# Mutations in a nanobody directed at a bacterial bAvd-like domain-containing protein

The nanobody covered a helical surface of its target, a bacterial bAvd-like domain-containing protein, where a patch of aromatic and aliphatic side chains adjoined a polar, largely acidic stretch. All structures and outcomes described here were computed, and none was confirmed by experiment.

Target sequence: MNIKSSPKLSQIAIKIMSAYTYWSDLTRFIPKMRRYSLGIKIDTSFSDLIELISIAQFSTGERRVDALGRAITKNDVLKFLLYSLQELGGMEMKKFLDLSEKLEEIGQMLYGWKNQAQKQTAQMIK

Starting nanobody: EVQLVESGGGVVQPGGSLRLSCVASRIPLNRFMEAWYRQTPGNQRDWLATIISEFIKVYADSVKGRFTVSRDNAKNTVYLQMNSLRPEDTALYYCRDVITDYWGQGTLVTVSS

The two are predicted to dock like this:
């Protein structure tokens, strides 16, 4: 998919969709007791992350910086929700580590994009 | 470029403790995922522990309860505290930055009487 926006947005979106797809493929193996509680919250958090990236794409200046900051927070919360699911026996350690690696890479990209957006915003004001 | 340097290995008696250090250079301080591995001759590297954040730390069953991973961001250093060491813990210990797939040179731990 060619997104006519910042090159970093298209890269991040690809990585988020990869992580979300990986998660989606795991949901049928989650015990039902966890699937419709913690599992729903994790799934919603992935869709929220996609929404925040879309907002960042269609925003500039401080709105973009804010959306990216919220995306970083959501990404960090996702890692902790997945950790909680693993600790409760709803996810295998290997699957947790694989997904955590994907989310950490996404987090590094989000942080870099936020820093770039902050510099661009500062240059526009001054 | 990324460089990882392990230290703190040595010879210790069974039941003893060691603290390994892994100092990282040119890695962003607040966005990394670090892991410890060990290797004995003729075997694959065994995963031991991964630290993702101060609150997210996971361990292999073989070391859970005996080993603790931690990080000091001000020193850009990851630690592996090894307690209740056993002869089977004798190995070359590596740290790895999971995202960049850089490895340190390893530090040797020998547990013998």
């Amino acid at each position: 998919m060619n997104i006519k926006s910042s090159p970093k947005l298209s890269q991040i979106a690809i990585k988020i969709m990869s992580a979300y797809t990986y998660w989606s493929d795991l949901t049928r193996f989650i015990p039902k007791m966890r699937r419709y509680s913690l599992g729903i919250k994790i799934d919603t958090s992935f869709s929220d992350l996609i929404e925040l990236i879309s907002i960042a794409q269609f925003s500039t200046g401080e709105r973009r910086v804010d959306a990216l900051g919220r995306a970083i927070t959501k990404n960090d919360v996702l890692k902790f929700l997945l950790y909680s699911l693993q600790e409760l026996g709803g996810m295998e350690m290997k699957k947790f580590l694989d997904l955590s690696e994907k989310l950490e890479e996404i987090g590094q990209m989000l942080y870099g994009w936020k820093n770039q957006a902050q510099k661009q915003t500062a240059q526009m004001i001054k | 470029e990324v460089q990882l340097v392990e230290s703190g290995g040595g010879v210790v008696q069974p039941g003893g403790s060691l603290r390994l250090s892994c100092v990282a250079s040119r890695i962003p301080l607040n966005r990394f995922m670090e892991a410890w591995y060990r290797q004995t001759p003729g075997n694959q590297r065994d995963w031991l522990a991964t630290i993702i954040s101060e609150f997210i730390k996971v361990y292999a069953d073989s070391v859970k309860g005996r080993f603790t991973v931690s990080r000091d961001n001000a020193k850009n250093t990851v630690y592996l505290q090894m307690n209740s060491l056993r002869p089977e813990d004798t190995a070359l210990y590596y740290c790895r930055d999971v995202i960049t797939d850089y490895w340190g040179q390893g530090t040797l731990v020998t547990v013998s009487s």

Residues were numbered sequentially along each chain, not by an antibody scheme. In the starting design, the first lead, the binder's CDR2 loop and framework residue W47 covered the hydrophobic patch of target F80, Y83, M93, F96 and L97. CDR1 and CDR3 lay mainly along target S100, E101, E104, Q108 and Y111.

## R31P, F55Y and I56F

In CDR1, R31 formed a salt bridge with target D76 and a backbone hydrogen bond to Q108, while lying near the like-charged K79. In CDR2, F55 touched target F80, and I56 lay against target K79, F80, Y83 and F96.

The mutant gave a large predicted loss and could not be placed reliably on the target. Proline may have distorted CDR1, or phenylalanine crowded position 56, but neither change was isolated.

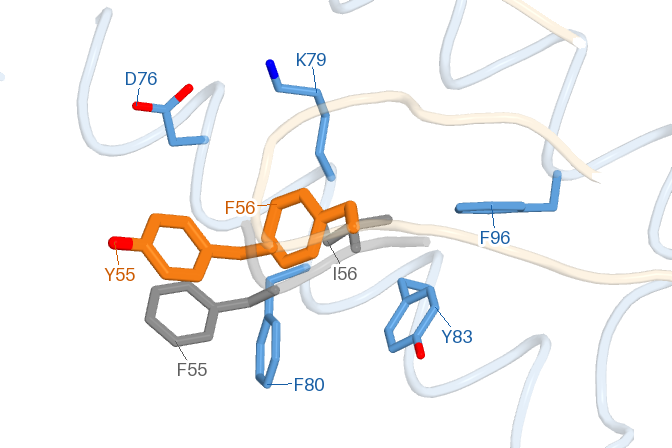
I56F and F55Y near target K79, F80, Y83 and F96, with old side chains gray, new ones orange and target residues blue. Each close-up shows one of several predicted models, with close polar atoms joined by dashes; only those that persist from model to model count as bonds in the text.

## E34M, I99V and T100G

CDR3 residue I99 rested on target E101, E104 and Q108. Neither E34 in CDR1 nor T100 in CDR3 made a persistent contact.

The calculation favored this mutant, which became the current lead. V99 touched target E104 and E105, M34 and G100 stayed off the interface, and binder I56 lost contact with target F96. A smaller side chain beside a flexible glycine may have eased the fit of CDR3, although removing the charge at position 34 could also have contributed.

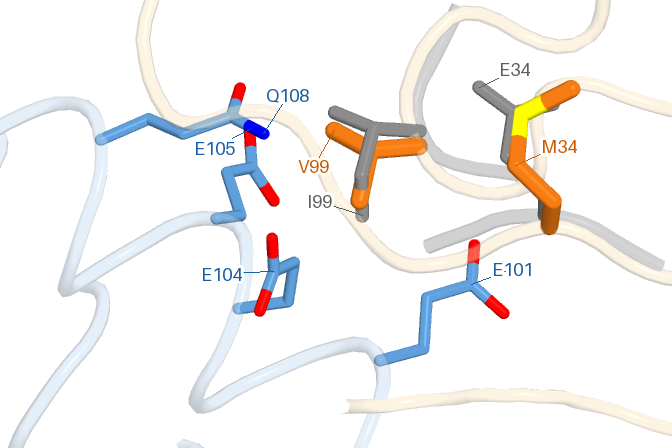
I99V and E34M with target E101, E104, E105 and Q108.

## I56L, V58F, Y59G and V99A

In CDR2, I56 contacted target K79, F80 and Y83, V58 sat against target Y83, M93 and F96, and Y59 grazed target M93. Binder V99 met target E104 and E105.

A large predicted loss followed, with no dependable binding geometry. Phenylalanine was perhaps too bulky for the space valine had filled, one of several possible disruptions over the hydrophobic patch.

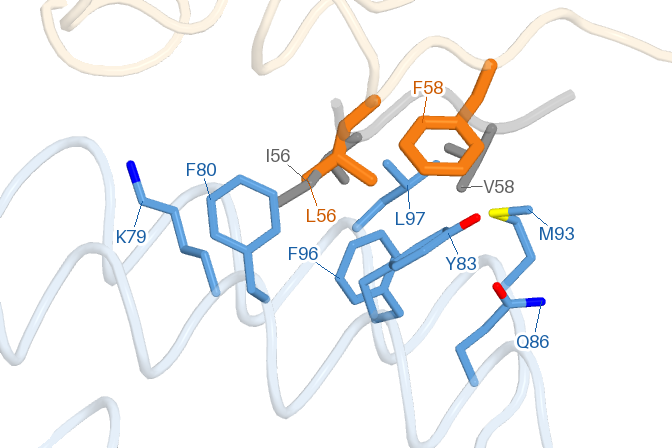
V58F and I56L with target F80, Y83, M93 and F96.

## L29I, R31I, T50N and I56V

In the current lead, CDR1 residue L29 had no lasting contact, and R31 only brushed target E104 and Q108. In CDR2, T50 rested on target L97, and I56 on target K79, F80 and Y83.

This combination was strongly disfavored by the calculation. I29 remained off the target, I31 grazed target E104, and N50 still met L97, while V56 kept target F80 and Y83 but lost K79. Shorter reach at position 56 and a polar amide against leucine were plausible costs.

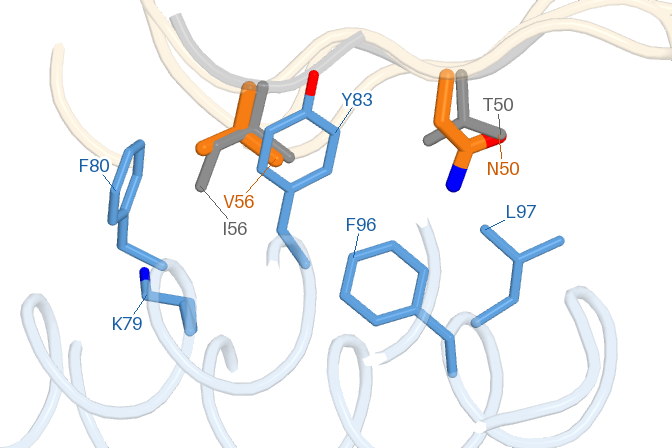
I56V and T50N with target K79, F80, Y83 and L97.

## L29V, N30E and M33A

Within CDR1, M33 lay across target S100, E101 and E104, N30 lightly touched target Y111, and L29 had no regular partner.

The result was a predicted loss. A33 retained only target E104, V29 and E30 made no stable contacts, and binder T50 parted from target L97. Reduced packing may have contributed in this background, as may the added negative charge near an acidic surface.

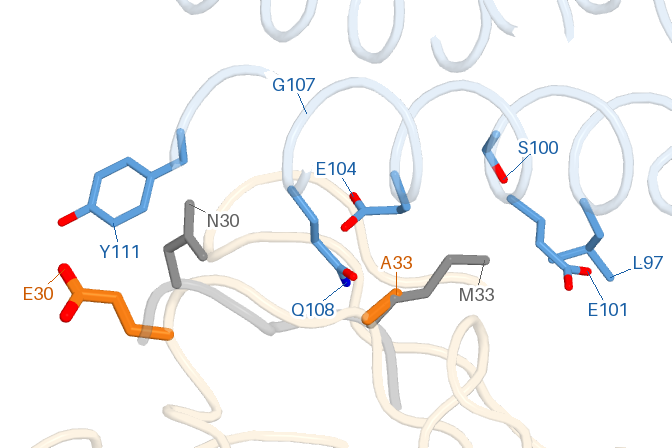
M33A and N30E with target S100, E101, E104 and Y111.

## N30H, T50S, Y59I and V99S

Binder T50 contacted target L97, and V99 contacted target E104 and E105. N30 and Y59 skimmed target Y111 and M93, respectively.

The mutant was disfavored by the calculation. S50 scarcely reached target L97, S99 kept only E104, H30 left Y111, and binder V58 lost target F96. New contacts appeared, including a hydrogen bond from binder R31 to target Y111 and a salt bridge from binder R96 to target E101, but apparently did not offset the thinner packing.

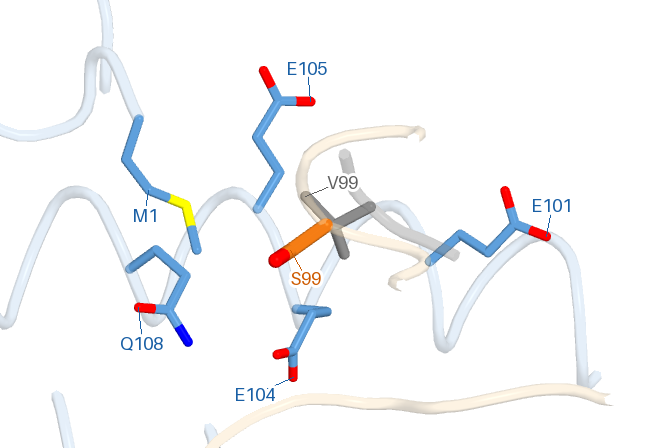
V99S with target E101, E104, E105 and Q108.

## L29V, F32A, M33A and I52L

In CDR1, F32 made a backbone hydrogen bond to target E104, M33 spanned target S100, E101 and E104, and L29 lay off the interface. CDR2 residue I52 touched target F96.

Together the mutations produced a predicted loss. L52 reached target F96 and E104, and binder V99 gained target Q108. However, A32 lost the hydrogen bond, A33 kept only target E104, and binder T50 left target L97. Trimming several CDR1 side chains probably cost more than the new contacts returned.

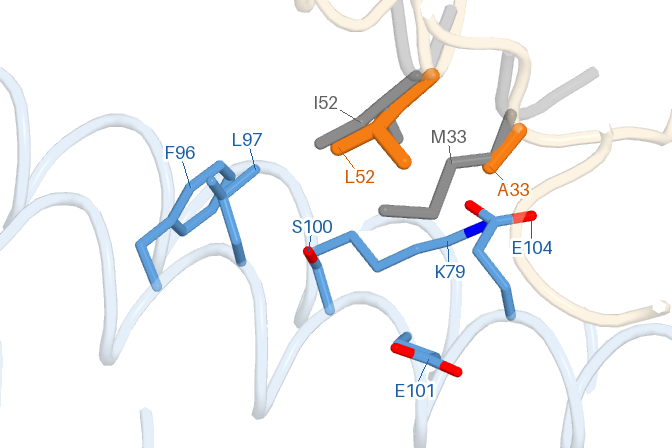
I52L and M33A with target F96, S100, E101 and E104.

## F32S, M33A, F55G and V58L

Binder F32 and M33 both engaged target E104, with M33 also covering S100 and E101. F55 grazed target F80 and Y83, while V58 nestled against target Y83, M93 and F96.

The calculation strongly disfavored this mutant and yielded no reliable complex. Removing large side chains from both loops may have loosened them, and leucine may have fitted poorly at position 58.

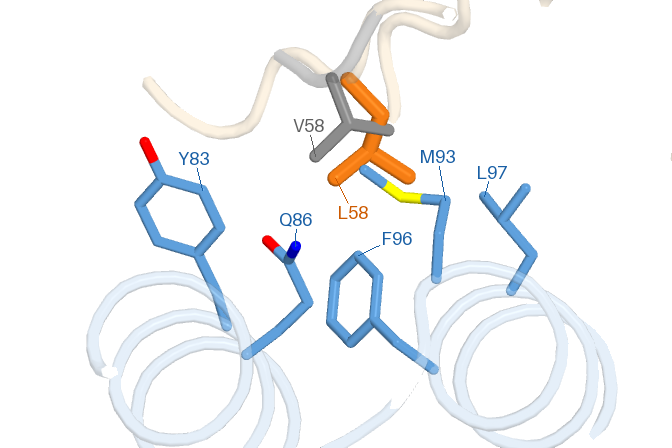
V58L overlaid on the current lead's pose, with target Y83, M93 and F96.

## N30E, F32A, M33A and V58L

Binder N30 brushed target Y111, the F32 backbone bonded to target E104, and M33 covered target S100, E101 and E104. V58 contacted target Y83, M93 and F96.

The predicted loss was large, and the binder's placement was uncertain. Related CDR1 mutations had appeared in milder losses, suggesting an additional penalty for the longer, differently branched leucine at position 58.

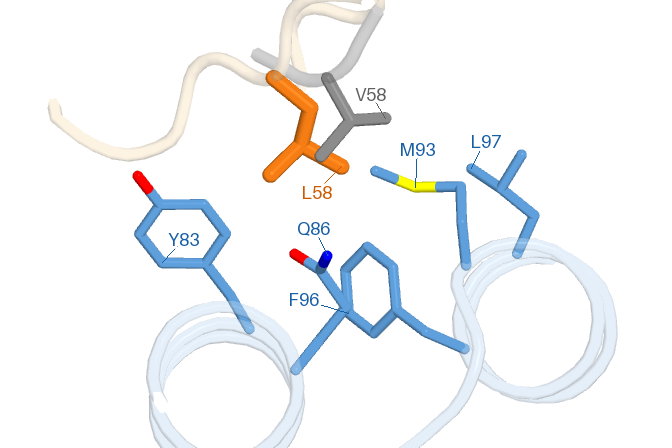
V58L with target Y83, Q86, M93, F96 and L97.

## F32A, I52L, E54V and K57Q

The backbone of binder F32 bonded to target E104. In CDR2, I52 rested on target F96, E54 had no consistent contact, and K57 skimmed target Y83.

This mutant gave a predicted gain and replaced the current lead. V54 packed against target D76, K79 and F80, and L52 against target K79, S100 and E104. The unchanged binder S53 gained hydrogen bonds to target K79 and E104, including a backbone bond to E104. A32 and Q57 only grazed target Q108 and Y83, respectively.

Valine plausibly helped by removing a negative charge near target D76 and offering a nonpolar surface to F80. F32A and I52L had earlier appeared in a disfavored mutant, but with different partners, so the gain could not be assigned to E54V alone.

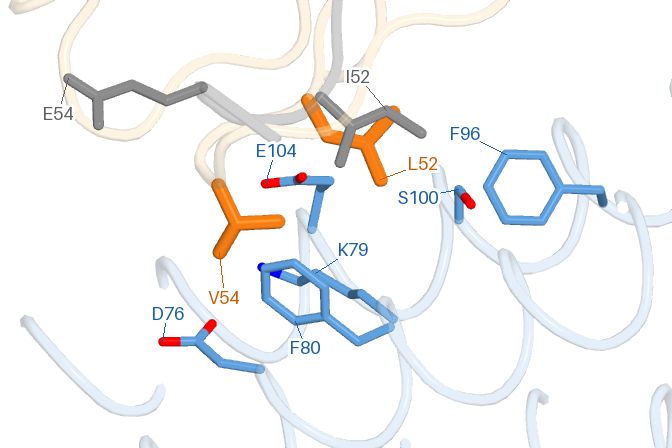
I52L and E54V with target D76, K79, F80, S100 and E104.

## A32G, V54L, F55W and Y59W

In the current lead, V54 lay against target D76, K79 and F80, and F55 had no persistent contact. A32 and Y59 lightly touched target Q108 and M93, respectively.

The calculation returned a loss. L54 kept the same partners, W59 still brushed target M93, and neither G32 nor W55 engaged the target. These nearly unchanged contacts did not explain the result.

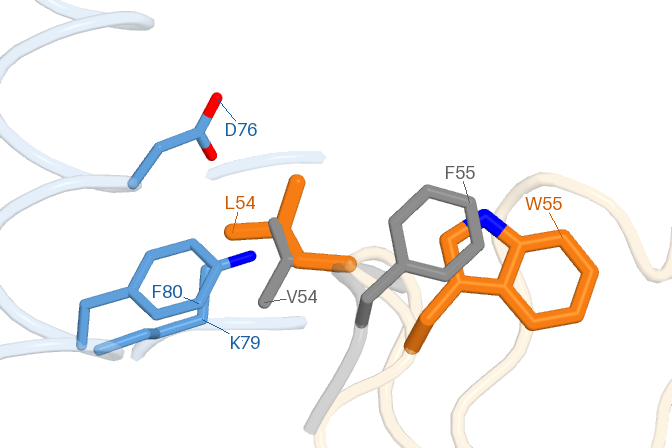
V54L and F55W with target D76, K79 and F80.

## R31Q, M33N, I56V and Y59L

Binder R31 now made a backbone hydrogen bond to target Q108 and rested on Y111. M33 covered target S100, E101 and E104, I56 met target K79, F80 and Y83, and Y59 grazed target M93.

A large loss was predicted. Q31 and L59 preserved the earlier contacts, whereas N33 bonded to the target S100 backbone but lost E101, and V56 again lost target K79. Binder L52 exchanged target E104 for F96, and S53 lost its backbone bond to target E104, suggesting that CDR2 had settled less favorably.

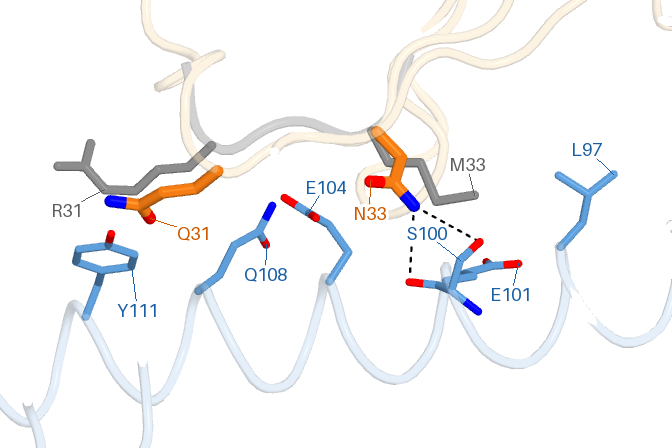
R31Q and M33N with target S100, E104, Q108 and Y111.

## R31P, F55Y, I56R and V98A

Binder R31 engaged target Q108 and Y111, F55 lacked a steady partner, and I56 contacted target K79, F80 and Y83. V98 in CDR3 touched target E101.

The mutant was heavily disfavored by the calculation, which found no trustworthy pose. Arginine at position 56 would have brought positive charge beside target K79, and proline may again have strained CDR1.

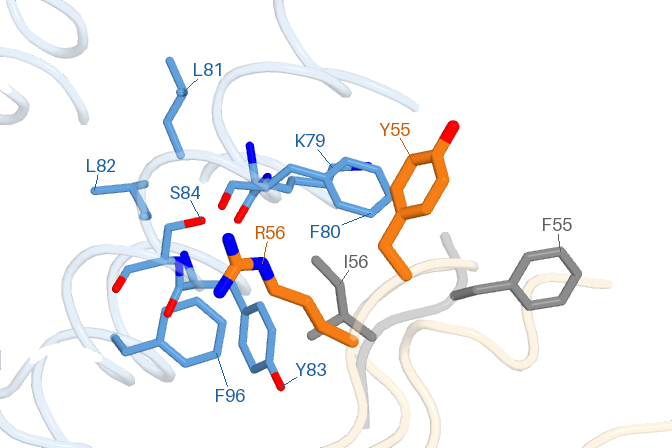
I56R and F55Y overlaid on the current lead's pose, with target K79, F80 and Y83.

## R31T, L52F and S53T

Binder L52 lay against target K79, S100 and E104, while S53 hydrogen-bonded to K79 and E104. R31 contacted target Q108 and Y111.

These mutations brought a large predicted loss. T31 kept the bond to target Q108 but lost Y111, and F52 traded target K79 for F96. T53 retained the side-chain hydrogen bonds but not the backbone bond to target E104. Extra bulk may have displaced CDR2.

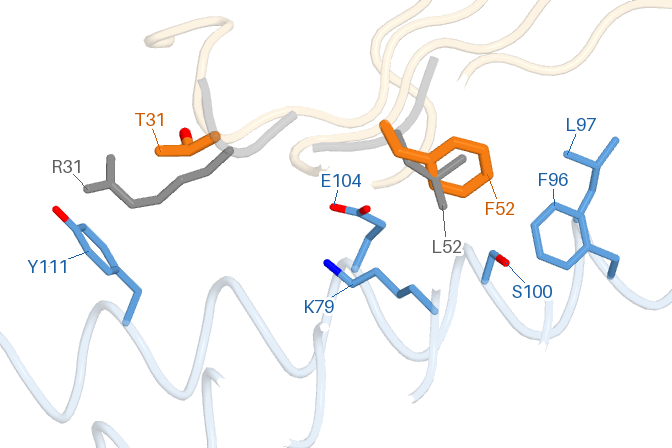
L52F and R31T with target K79, F96, E104 and Y111.

## R31K, L52Y and S53V

The same binder residues were changed: R31 beside target Q108 and Y111, L52 against target K79, S100 and E104, and S53 bridging target K79 and E104.

The calculation indicated a large loss and left the binding geometry unresolved. Valine lacks the hydroxyl needed for serine's side-chain hydrogen bonds, and tyrosine, like phenylalanine, was possibly too large at position 52.

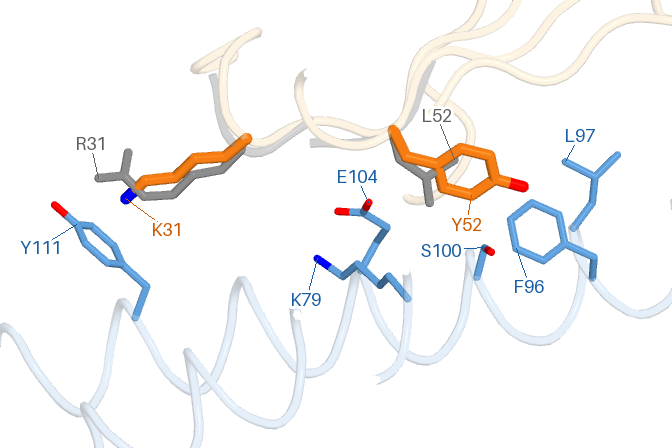
L52Y and R31K overlaid on the current lead's pose, with target K79, F96, E104 and Y111.

## R31I, A32S, M33A and Q57K

Binder R31 met target Q108 and Y111, and M33 spanned target S100, E101 and E104. A32 and Q57 made glancing contacts with target Q108 and Y83, respectively.

The prediction was essentially unchanged, and the current lead was retained. I31 kept the backbone bond and packed against target Q108 and Y111, while S32 and K57 remained marginal. A33 touched only target E104, and binder T50 lost target L97. Methionine at position 33 was thus dispensable here, perhaps because I31 or the remodelled CDR2 compensated.

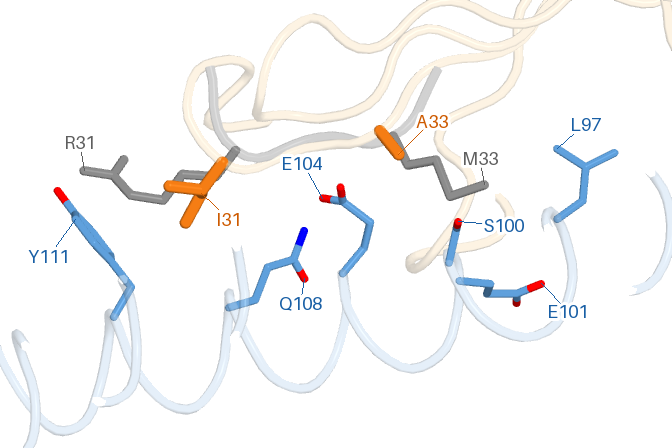
R31I and M33A with target S100, E101, E104, Q108 and Y111.

## The resulting design and the target's preferences

The best design carried E34M, I99V and T100G together with F32A, I52L, E54V and K57Q. It showed a predicted gain over the start, and its interface was modelled with confidence.

Final nanobody: EVQLVESGGGVVQPGGSLRLSCVASRIPLNRAMMAWYRQTPGNQRDWLATILSVFIQVYADSVKGRFTVSRDNAKNTVYLQMNSLRPEDTALYYCRDVVGDYWGQGTLVTVSS

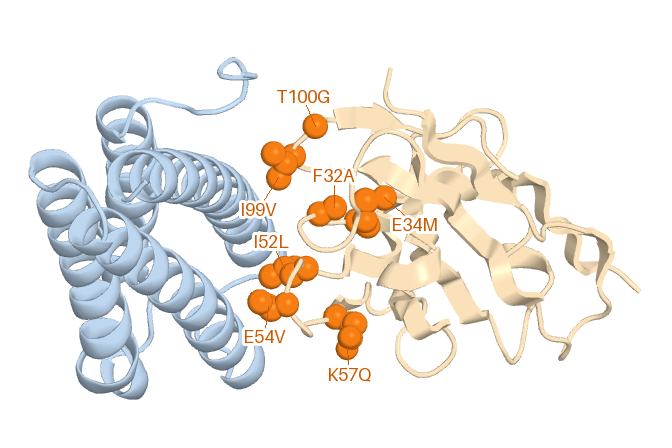
The whole complex, with the target pale blue, the binder pale orange and side chains differing from the start as orange spheres.

Because mutations were always combined, preferences at single positions remained inferences. The predictions favored compact nonpolar side chains in CDR2: L52, V54, I56 and V58 covered the surface around target K79, F80, Y83 and F96, supported by binder W47 and T50 at target L97. Among them, the small hydroxyl-bearing S53 bridged target K79 and E104. Along the polar stretch, the favored design placed binder V98 and V99 against target E101, E104 and E105. CDR1 appeared more tolerant, with arginine or isoleucine at position 31 able to meet target Q108 and Y111, and M33 supplying packing that was replaceable in one background.

The predictions argued against proline at binder position 31, aromatic rings at 52, branched residues at 53, and possibly an acidic residue at 54. Above all, they favored keeping binder I56 and V58, since every mutant that altered either showed a large predicted loss.